What stands out on the surface of this target, a RelE/ParE family toxin from Bilophila? A tryptophan does: a broad, flat aromatic side chain on a helix, with several arginines on the helical surface nearby. Toxins of this family are normally held in check by a partner antitoxin. The binder is a nanobody, and these are the two chains.

Target sequence: MSADQYYKVNWLRLALRDMREIATYIAQDSPKAGKAVVERIWQEGQRLCSLADRGRPGRVPGTRELVLDGLPYFLAYRVKGRTVQILRVIHTSRQWPLQ

Starting nanobody sequence: QVQLVESGGGSVQAGGSLRLSCAASGNISSIKAMGWFRQAPGKEREGVAALITGSGSTYYADSVKGRFTVSLDNAKNTVYLQMNSLKPEDTALYYCAASLNDPEVLFTYPFIYQYWGQGTQVTVSA

The two are predicted to dock like this:
């Protein structure tokens, strides 16, 4: 196992709060589904530690976007040095960038 | 790597108090948060409390607010959970956990924490 190209993944506060809002919204119908979706989003974001270029160039200059396969969300992130900074977790139907 | 060792569990009558300890060792400079979880037989593991190591901010589950207090002794790299006014419902195996991330509002989600202790049993009799 090699760590040569490993990035630290840092979830910014707004991204964590986005995930809490997603969990809360889904939990109205199914608490287990809310947990599972948020855990899946977390796992996909953590994988950017070795796949930082996986996302497409983002709508906001200097950012990238990772569409989460099978989920209606994408991650907005940027790479600074050896750190992937996850900025937001956004529903694919929502207007981005926000006003 | 980080190792976490809990202690201080035991049996107590309802209304009593216990203080749990969690000693952290290894590469602890990277830890952003320490948390306490508990698991009763047949139930899911649930988040109890957390402390952010840099700011000292604390978070509590509603079920323990006002009764439990989490604190940190930086000199000993030890986090404590002071449990007062214990109820039979608090009976569980209590785990210490550590995260490389500030979990903030997600402090109750186990998947945020990368390191776990082996657990210490707390039993509260009626």
């Amino acid at each position: 196992m090699s760590a040569d190209q490993y990035y630290k993944v840092n979830w910014l506060r707004l991204a964590l709060r986005d995930m809490r809002e997603i969990a809360t919204y889904i939990a109205q119908d199914s608490p287990k589904a809310g947990k599972a979706v948020v855990e899946r989003i977390w796992q996909e974001g953590q994988r950017l530690c070795s796949l930082a270029d996986r996302g497409r160039p983002g709508r906001v200059p200097g950012t990238r976007e990772l569409v989460l396969d099978g989920l209606p969300y994408f991650l907005a992130y940027r790479v600074k040095g050896r750190t992937v900074q996850i900025l937001r977790v956004i529903h694919t139907s929502r207007q981005w960038p926000l006003q | 790597q980080v190792q976490l060792v809990e202690s201080g569990g035991g049996s107590v009558q309802a209304g009593g108090s216990l203080r749990l300890s969690c000693a952290a060792s290894g590469n602890i400079s990277s830890i952003k948060a320490m948390g306490w979880f508990r698991q009763a037989p047949g139930k899911e593991r649930e988040g109890v409390a957390a402390l952010i190591t840099g700011s000292g901010s604390t978070y509590y589950a509603d079920s323990v607010k006002g009764r439990f207090t989490v604190s940190l002794d930086n000199a000993k790299n030890t986090v404590y959970l002071q449990m007062n006014s214990l109820k039979p419902e608090d009976t569980a195996l209590y785990y210490c956990a550590a995260s490389l991330n500030d979990p903030e509002v997600l402090f109750t989600y186990p998947f945020i924490y990368q390191y776990w202790g082996q657990g210490t049993q707390v039993t509260v009799s009626a």

Where does the starting nanobody touch the toxin? The tryptophan is W42, and the nanobody's third loop, CDR3, reaches it with N101, F111 and I112. F111 also lies against the toxin's V38 and E39, and its backbone hydrogen-bonds to W42. Further along, the nanobody's L106 sits on the toxin's L16, M19 and R20, and Y109 covers K35. The acids D102 and E104 form salt bridges with R13, and E104 with R17 too, while V105 rests on R17 and R20. Numbering simply counts along each chain, so it is not a standard antibody scheme. All the structures and binding outcomes here are computed predictions; none has been measured.

Is the Y109Q mutant a better binder than the parent sequence, which at this point is the starting nanobody? No, it is predicted to be a much poorer binder. In the parent sequence, the CDR3 tyrosine lies against the toxin's K35. With glutamine the prediction no longer settles on one placement, so no new contact can be read. A likely reason is that glutamine is polar and has no aromatic ring to spread over the lysine's side chain. The parent sequence stays unchanged.

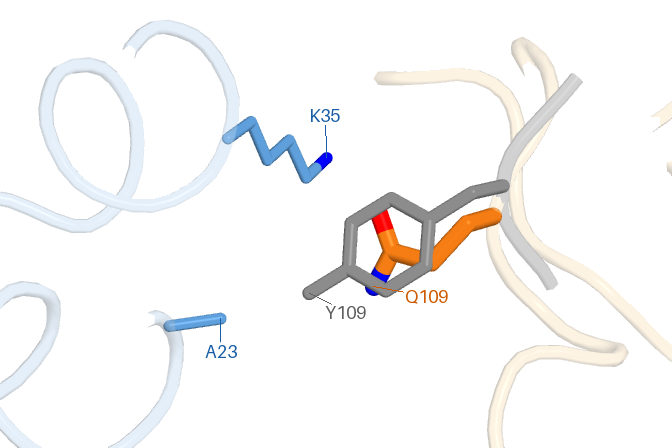
Close-up of Y109Q near the toxin's A23 and K35, with the old side chain in gray, the new one in orange and the target's residues in blue. These views use one predicted model apiece and draw its polar contacts as dashes; the discussion ignores those that don't recur across predictions.

Does the nanobody attach to the toxin better after L106A? No, it is expected to attach far less well. L106, in CDR3, fills a patch made by the toxin's L16, M19 and R20. The mutant has no dependable predicted placement, so what alanine does there is unknown. Alanine is much smaller than leucine, and probably leaves much of that patch uncovered. L106 is kept.

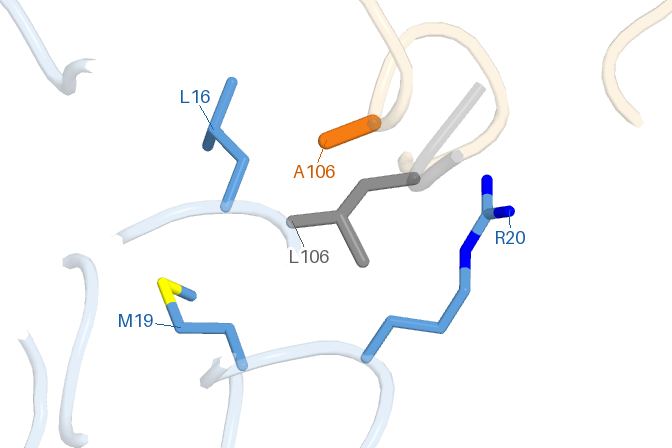
Close-up of L106A beside the toxin's L16, M19 and R20.

Is the double mutant F111R/Q114W predicted to be the better binder? No, it is predicted to be far worse. F111 is the ring that rests on the toxin's V38, E39 and W42, whereas Q114, nearer the end of the loop, only grazes W42. Neither new side chain has a trustworthy position in the model. Swapping a greasy ring for a charged arginine plausibly hurts beside W42, but the two mutations come together, so the tryptophan at 114 may share the blame. Neither is carried forward.

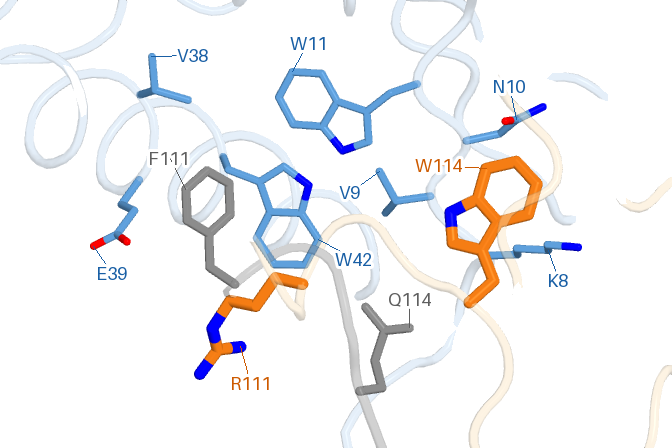
Close-up of F111R/Q114W near the toxin's K8, V9, N10, W11, V38, E39 and W42.

Does D102Y improve recognition of the toxin? No, recognition is predicted to worsen, plainly though not as sharply as in the mutants so far. The aspartate in the parent sequence forms a salt bridge with the toxin's R13. The tyrosine that replaces it has only a marginal contact with L16. The inference is simple: tyrosine carries no negative charge to pair with the arginine. D102 stays.

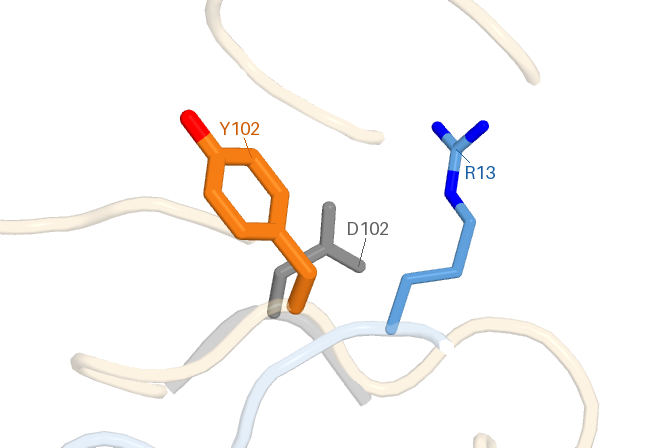
Close-up of D102Y near the toxin's R13.

How about F111E: is it a better binder than the parent sequence? No, the model makes it a much poorer one. This mutation changes the same phenylalanine on V38, E39 and W42, this time on its own. The glutamate cannot be placed with confidence. It probably suffers because a charged, non-aromatic side chain is a poor substitute for a ring against tryptophan and valine, and the toxin's E39 is itself negative. The phenylalanine remains.

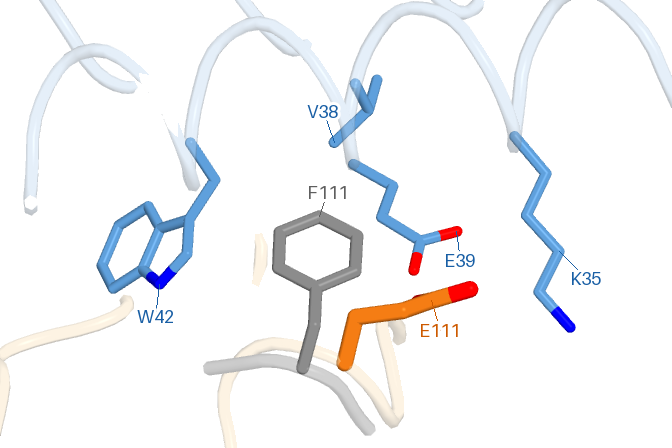
Close-up of F111E near the toxin's K35, V38, E39 and W42.

Does L106E help the nanobody attach to the toxin? No, it is predicted to attach far less well. The leucine's neighbors are the toxin's L16, M19 and R20. An acid might be hoped to pair with R20, but the prediction gives no reliable pose that would show it doing so. The likely cost is placing a charge against the oily side chains of L16 and M19. The parent sequence keeps its leucine.

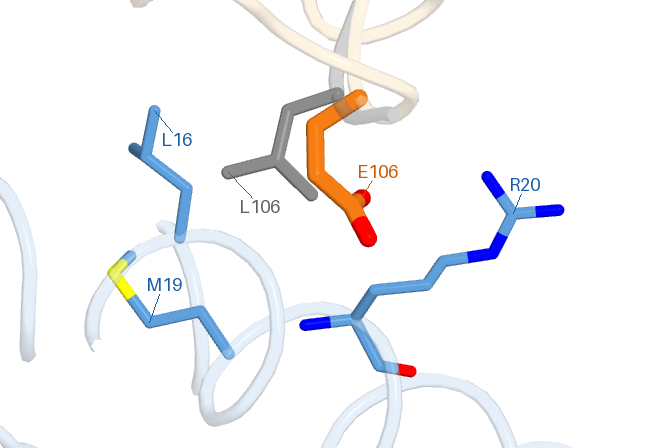
Close-up of L106E, laid onto the earlier design's pose, beside the toxin's L16, M19 and R20.

Is the L106V mutant, a much gentler change, predicted to be the better binder? No, it too is predicted to be far worse. Valine is as greasy as leucine, yet the model again fails to commit to a placement on L16, M19 and R20. Valine is one carbon shorter, so the inference is that greasiness alone is not enough here and that the side chain's reach matters as well. L106 is retained.

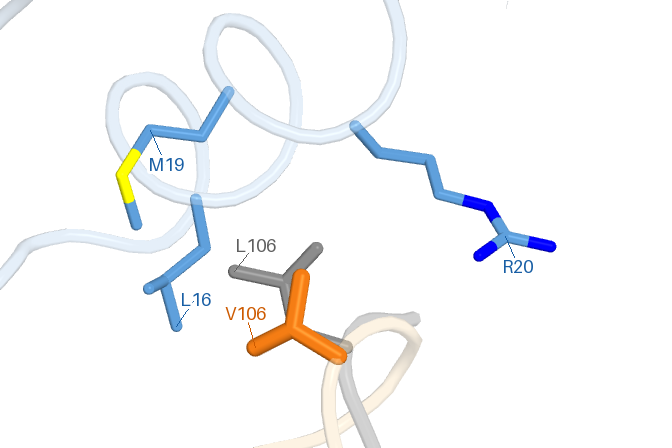
Close-up of L106V beside the toxin's L16, M19 and R20.

Does the double mutant E104L/Y109H confer improved recognition? No, recognition is predicted to be much worse. E104 forms salt bridges with the toxin's R13 and R17, and Y109 lies on K35. Neither replacement has a settled position. Leucine has no charge to offer the two arginines, which may well matter, but the histidine arrives at the same time and the loss cannot be divided between them. Both original residues stay.

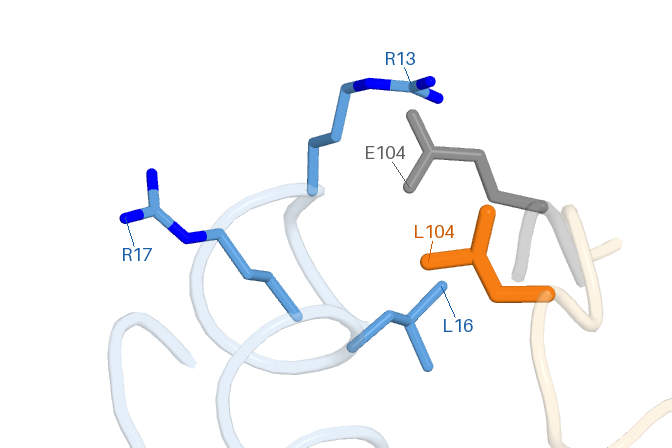
Close-up of E104L near the toxin's R13, L16 and R17.

Is the F107W mutant a better binder than the parent sequence? Yes, it is predicted to be the better binder. Residue 107 is in CDR3, yet neither the phenylalanine nor the tryptophan holds any lasting contact with the toxin. The contacts therefore do not explain the gain. The larger aromatic ring might influence the loop itself, but that is only a guess. F107W is carried forward into the parent sequence.

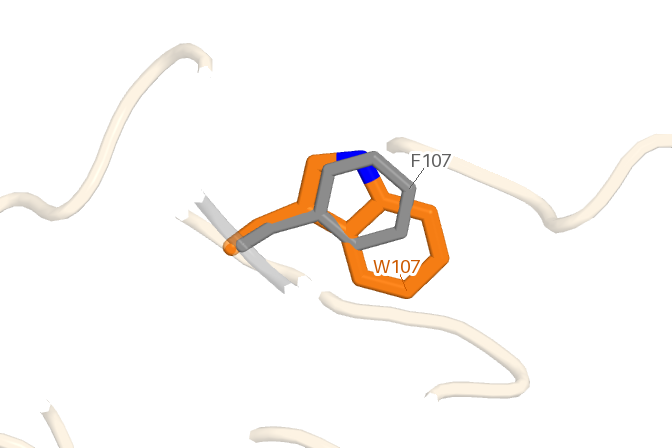
Close-up of F107W, with no target residue close enough to be drawn.

With tryptophan at 107, does adding N101Q make the nanobody attach better? Yes, it is predicted to attach better. In the updated parent sequence, N101 leans on the toxin's W42 and its side chain hydrogen-bonds to the backbone of V9. The glutamine keeps W42, adds packing on W11, and hydrogen-bonds to the backbone of W11 instead. Glutamine has the same amide group on a side chain one carbon longer, which plausibly lets it engage both tryptophans. F111 also picks up a contact with M19. N101Q joins F107W in the parent sequence.

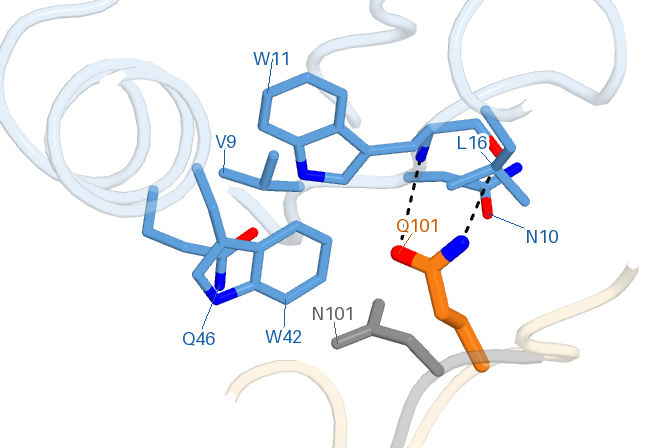
Close-up of N101Q near the toxin's V9, N10, W11, L16, W42 and Q46.

Is the double mutant D102L/F111L predicted to be the better binder? No, it is predicted to be far worse. By now D102 merely brushes the toxin's L16, and leucine does the same. At 111, leucine still covers V38, E39 and W42 and gains a backbone hydrogen bond to W42, but loses M19. Elsewhere, E104 gives up its salt bridges with R13 and R17, while I112 gains contact with L16. Losing those two charge pairs is a reasonable explanation, though which mutation causes it cannot be told. Neither is kept.

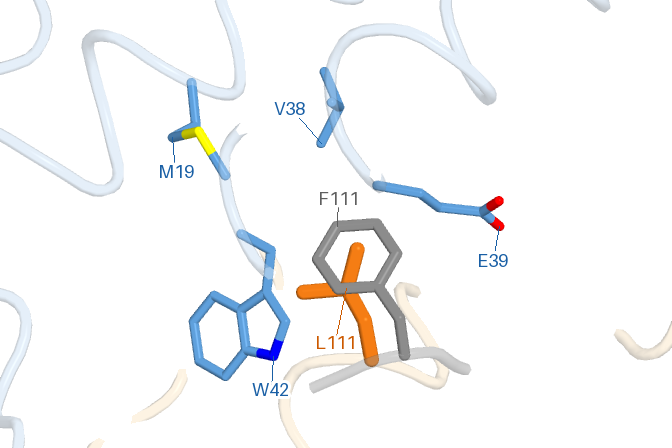
Close-up of F111L near the toxin's M19, V38, E39 and W42.

Does L106I/Y109G improve recognition of the toxin? No, recognition is predicted to worsen greatly. L106 still covers L16, M19 and R20, while Y109 in this parent sequence only grazes A23. Neither new residue has a dependable placement. Isoleucine matches leucine in size but branches differently, and glycine has no side chain at all. Either could be at fault, and the pair does not say which. The parent sequence is unchanged.

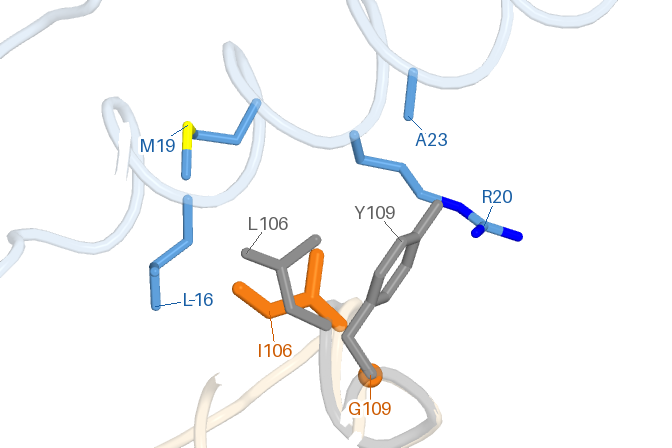
Close-up of L106I/Y109G, laid onto the earlier design's pose, near the toxin's L16, M19, R20 and A23.

Is the Q114E mutant a better binder than the parent sequence? No, the two are predicted to be about on par. Q114 makes only a slight contact with the toxin's W42, and the glutamate makes no lasting one. F111 loses its contact with M19 as well. With so little resting on residue 114 in the first place, a small effect is unsurprising. The mutation is not carried forward.

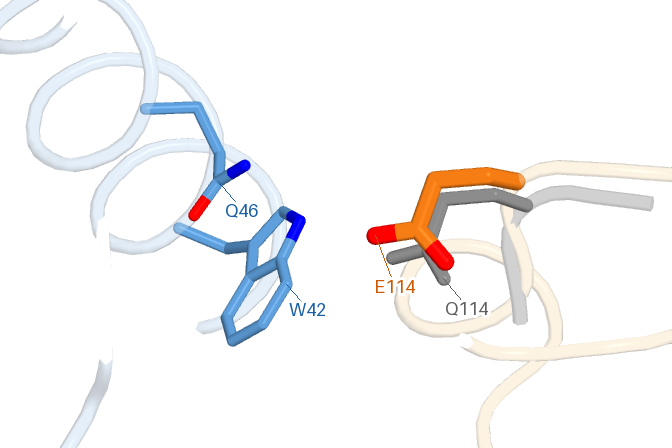
Close-up of Q114E near the toxin's W42 and Q46.

After Y109D/I112V, does the nanobody attach to the toxin better? No, it is expected to attach far less well. Y109 sits close to A23, and I112 rests on W42. The model finds no convincing position for either replacement. Aspartate swaps a large ring for a small charged group, while valine is merely a slightly smaller greasy residue, so the aspartate is the likelier culprit. That remains a suspicion, because neither mutation is tested alone here. Both are dropped.

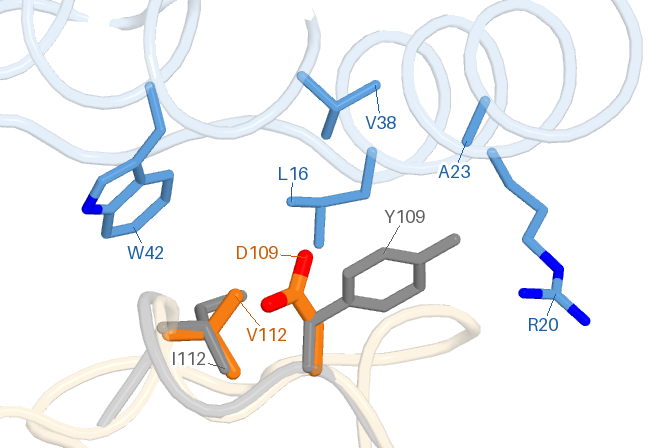
Close-up of Y109D/I112V, laid onto the earlier design's pose, near the toxin's L16, R20, A23, V38 and W42.

Is F111Y, which keeps the aromatic ring, predicted to be the better binder? No, it is predicted to be far worse. The tyrosine still covers the toxin's V38, E39 and W42, and only the contact with M19 disappears. That loss is a weak explanation, since Q114E loses the same contact at no clear cost. The added hydroxyl may be unwelcome in greasy surroundings, but the contacts do not account for so large a drop. F111 stays.

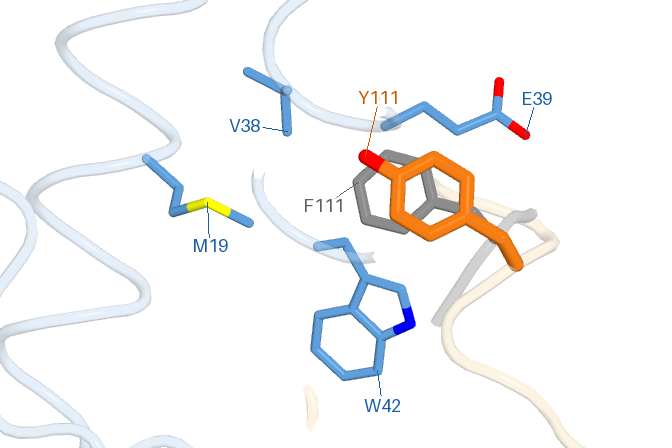
Close-up of F111Y near the toxin's M19, V38, E39 and W42.

Does the double mutant T108E/P110H confer improved recognition? Yes, recognition is predicted to improve. Neither T108 nor P110 has a lasting contact with the toxin beforehand. Afterwards E108 forms a salt bridge with R20, H110 hydrogen-bonds to K35, and Y109 between them gains packing on R20. In exchange, E44 in the nanobody's framework loses its salt bridge with K35, and F111 loses M19. An acid facing an arginine is a natural source of benefit, but the two mutations are not separated, so they share the credit. Both are carried forward.

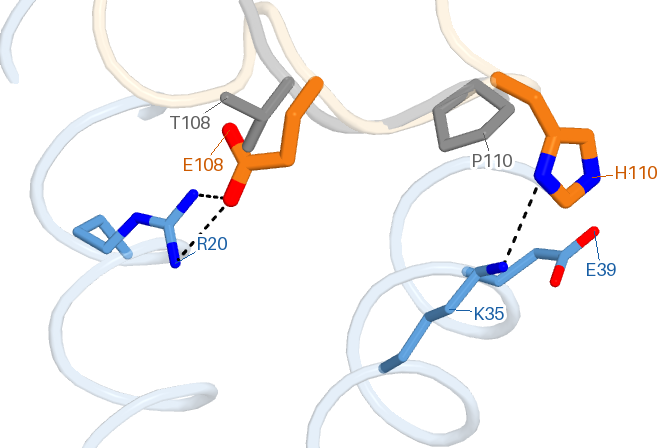
Close-up of P110H/T108E near the toxin's R20, K35 and E39.

Which sequence is the overall best? It is the starting nanobody with N101Q, F107W, T108E and P110H, and it is predicted to bind far better than the start. Its predicted interface is confident.

Final nanobody sequence: QVQLVESGGGSVQAGGSLRLSCAASGNISSIKAMGWFRQAPGKEREGVAALITGSGSTYYADSVKGRFTVSLDNAKNTVYLQMNSLKPEDTALYYCAASLQDPEVLWEYHFIYQYWGQGTQVTVSA

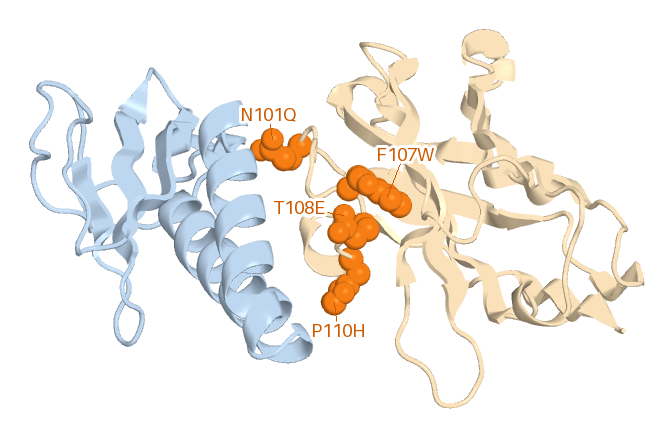
The whole final complex, with the target in pale blue, the binder in pale orange and the side chains that differ from the start as orange spheres.

So what does this toxin want from a binder? The predictions favor a CDR3 that meets both its greasy and its positively charged surfaces. Against W42, V38 and E39 they favor phenylalanine at 111. Glutamate and even tyrosine are each much worse alone, and arginine and leucine fail in company with other changes. Over L16, M19 and R20 they favor leucine at 106: alanine, valine and glutamate all fail alone, and isoleucine fails alongside Y109G. Tyrosine suits 109, where glutamine fails alone and histidine, glycine and aspartate fail only in pairs.

What about the charges? The toxin's arginines appear to reward acids. E104 pairs with R13 and R17 in the final model, although its replacement is tried only together with Y109H. E108 pairs with R20, and H110 reaches K35, but their benefit is known only jointly. Aspartate is favored over tyrosine at 102, at least in the starting nanobody.

And the remaining positions? Glutamine at 101 is favored for engaging W11 and W42 together. Tryptophan at 107 is favored too, for reasons the contacts do not reveal. Position 114 seems to tolerate glutamate, while valine at 112 is unresolved. Above all, the predictions advise against trimming L106, putting a charge at 111, or assuming that a look-alike residue will do the same job.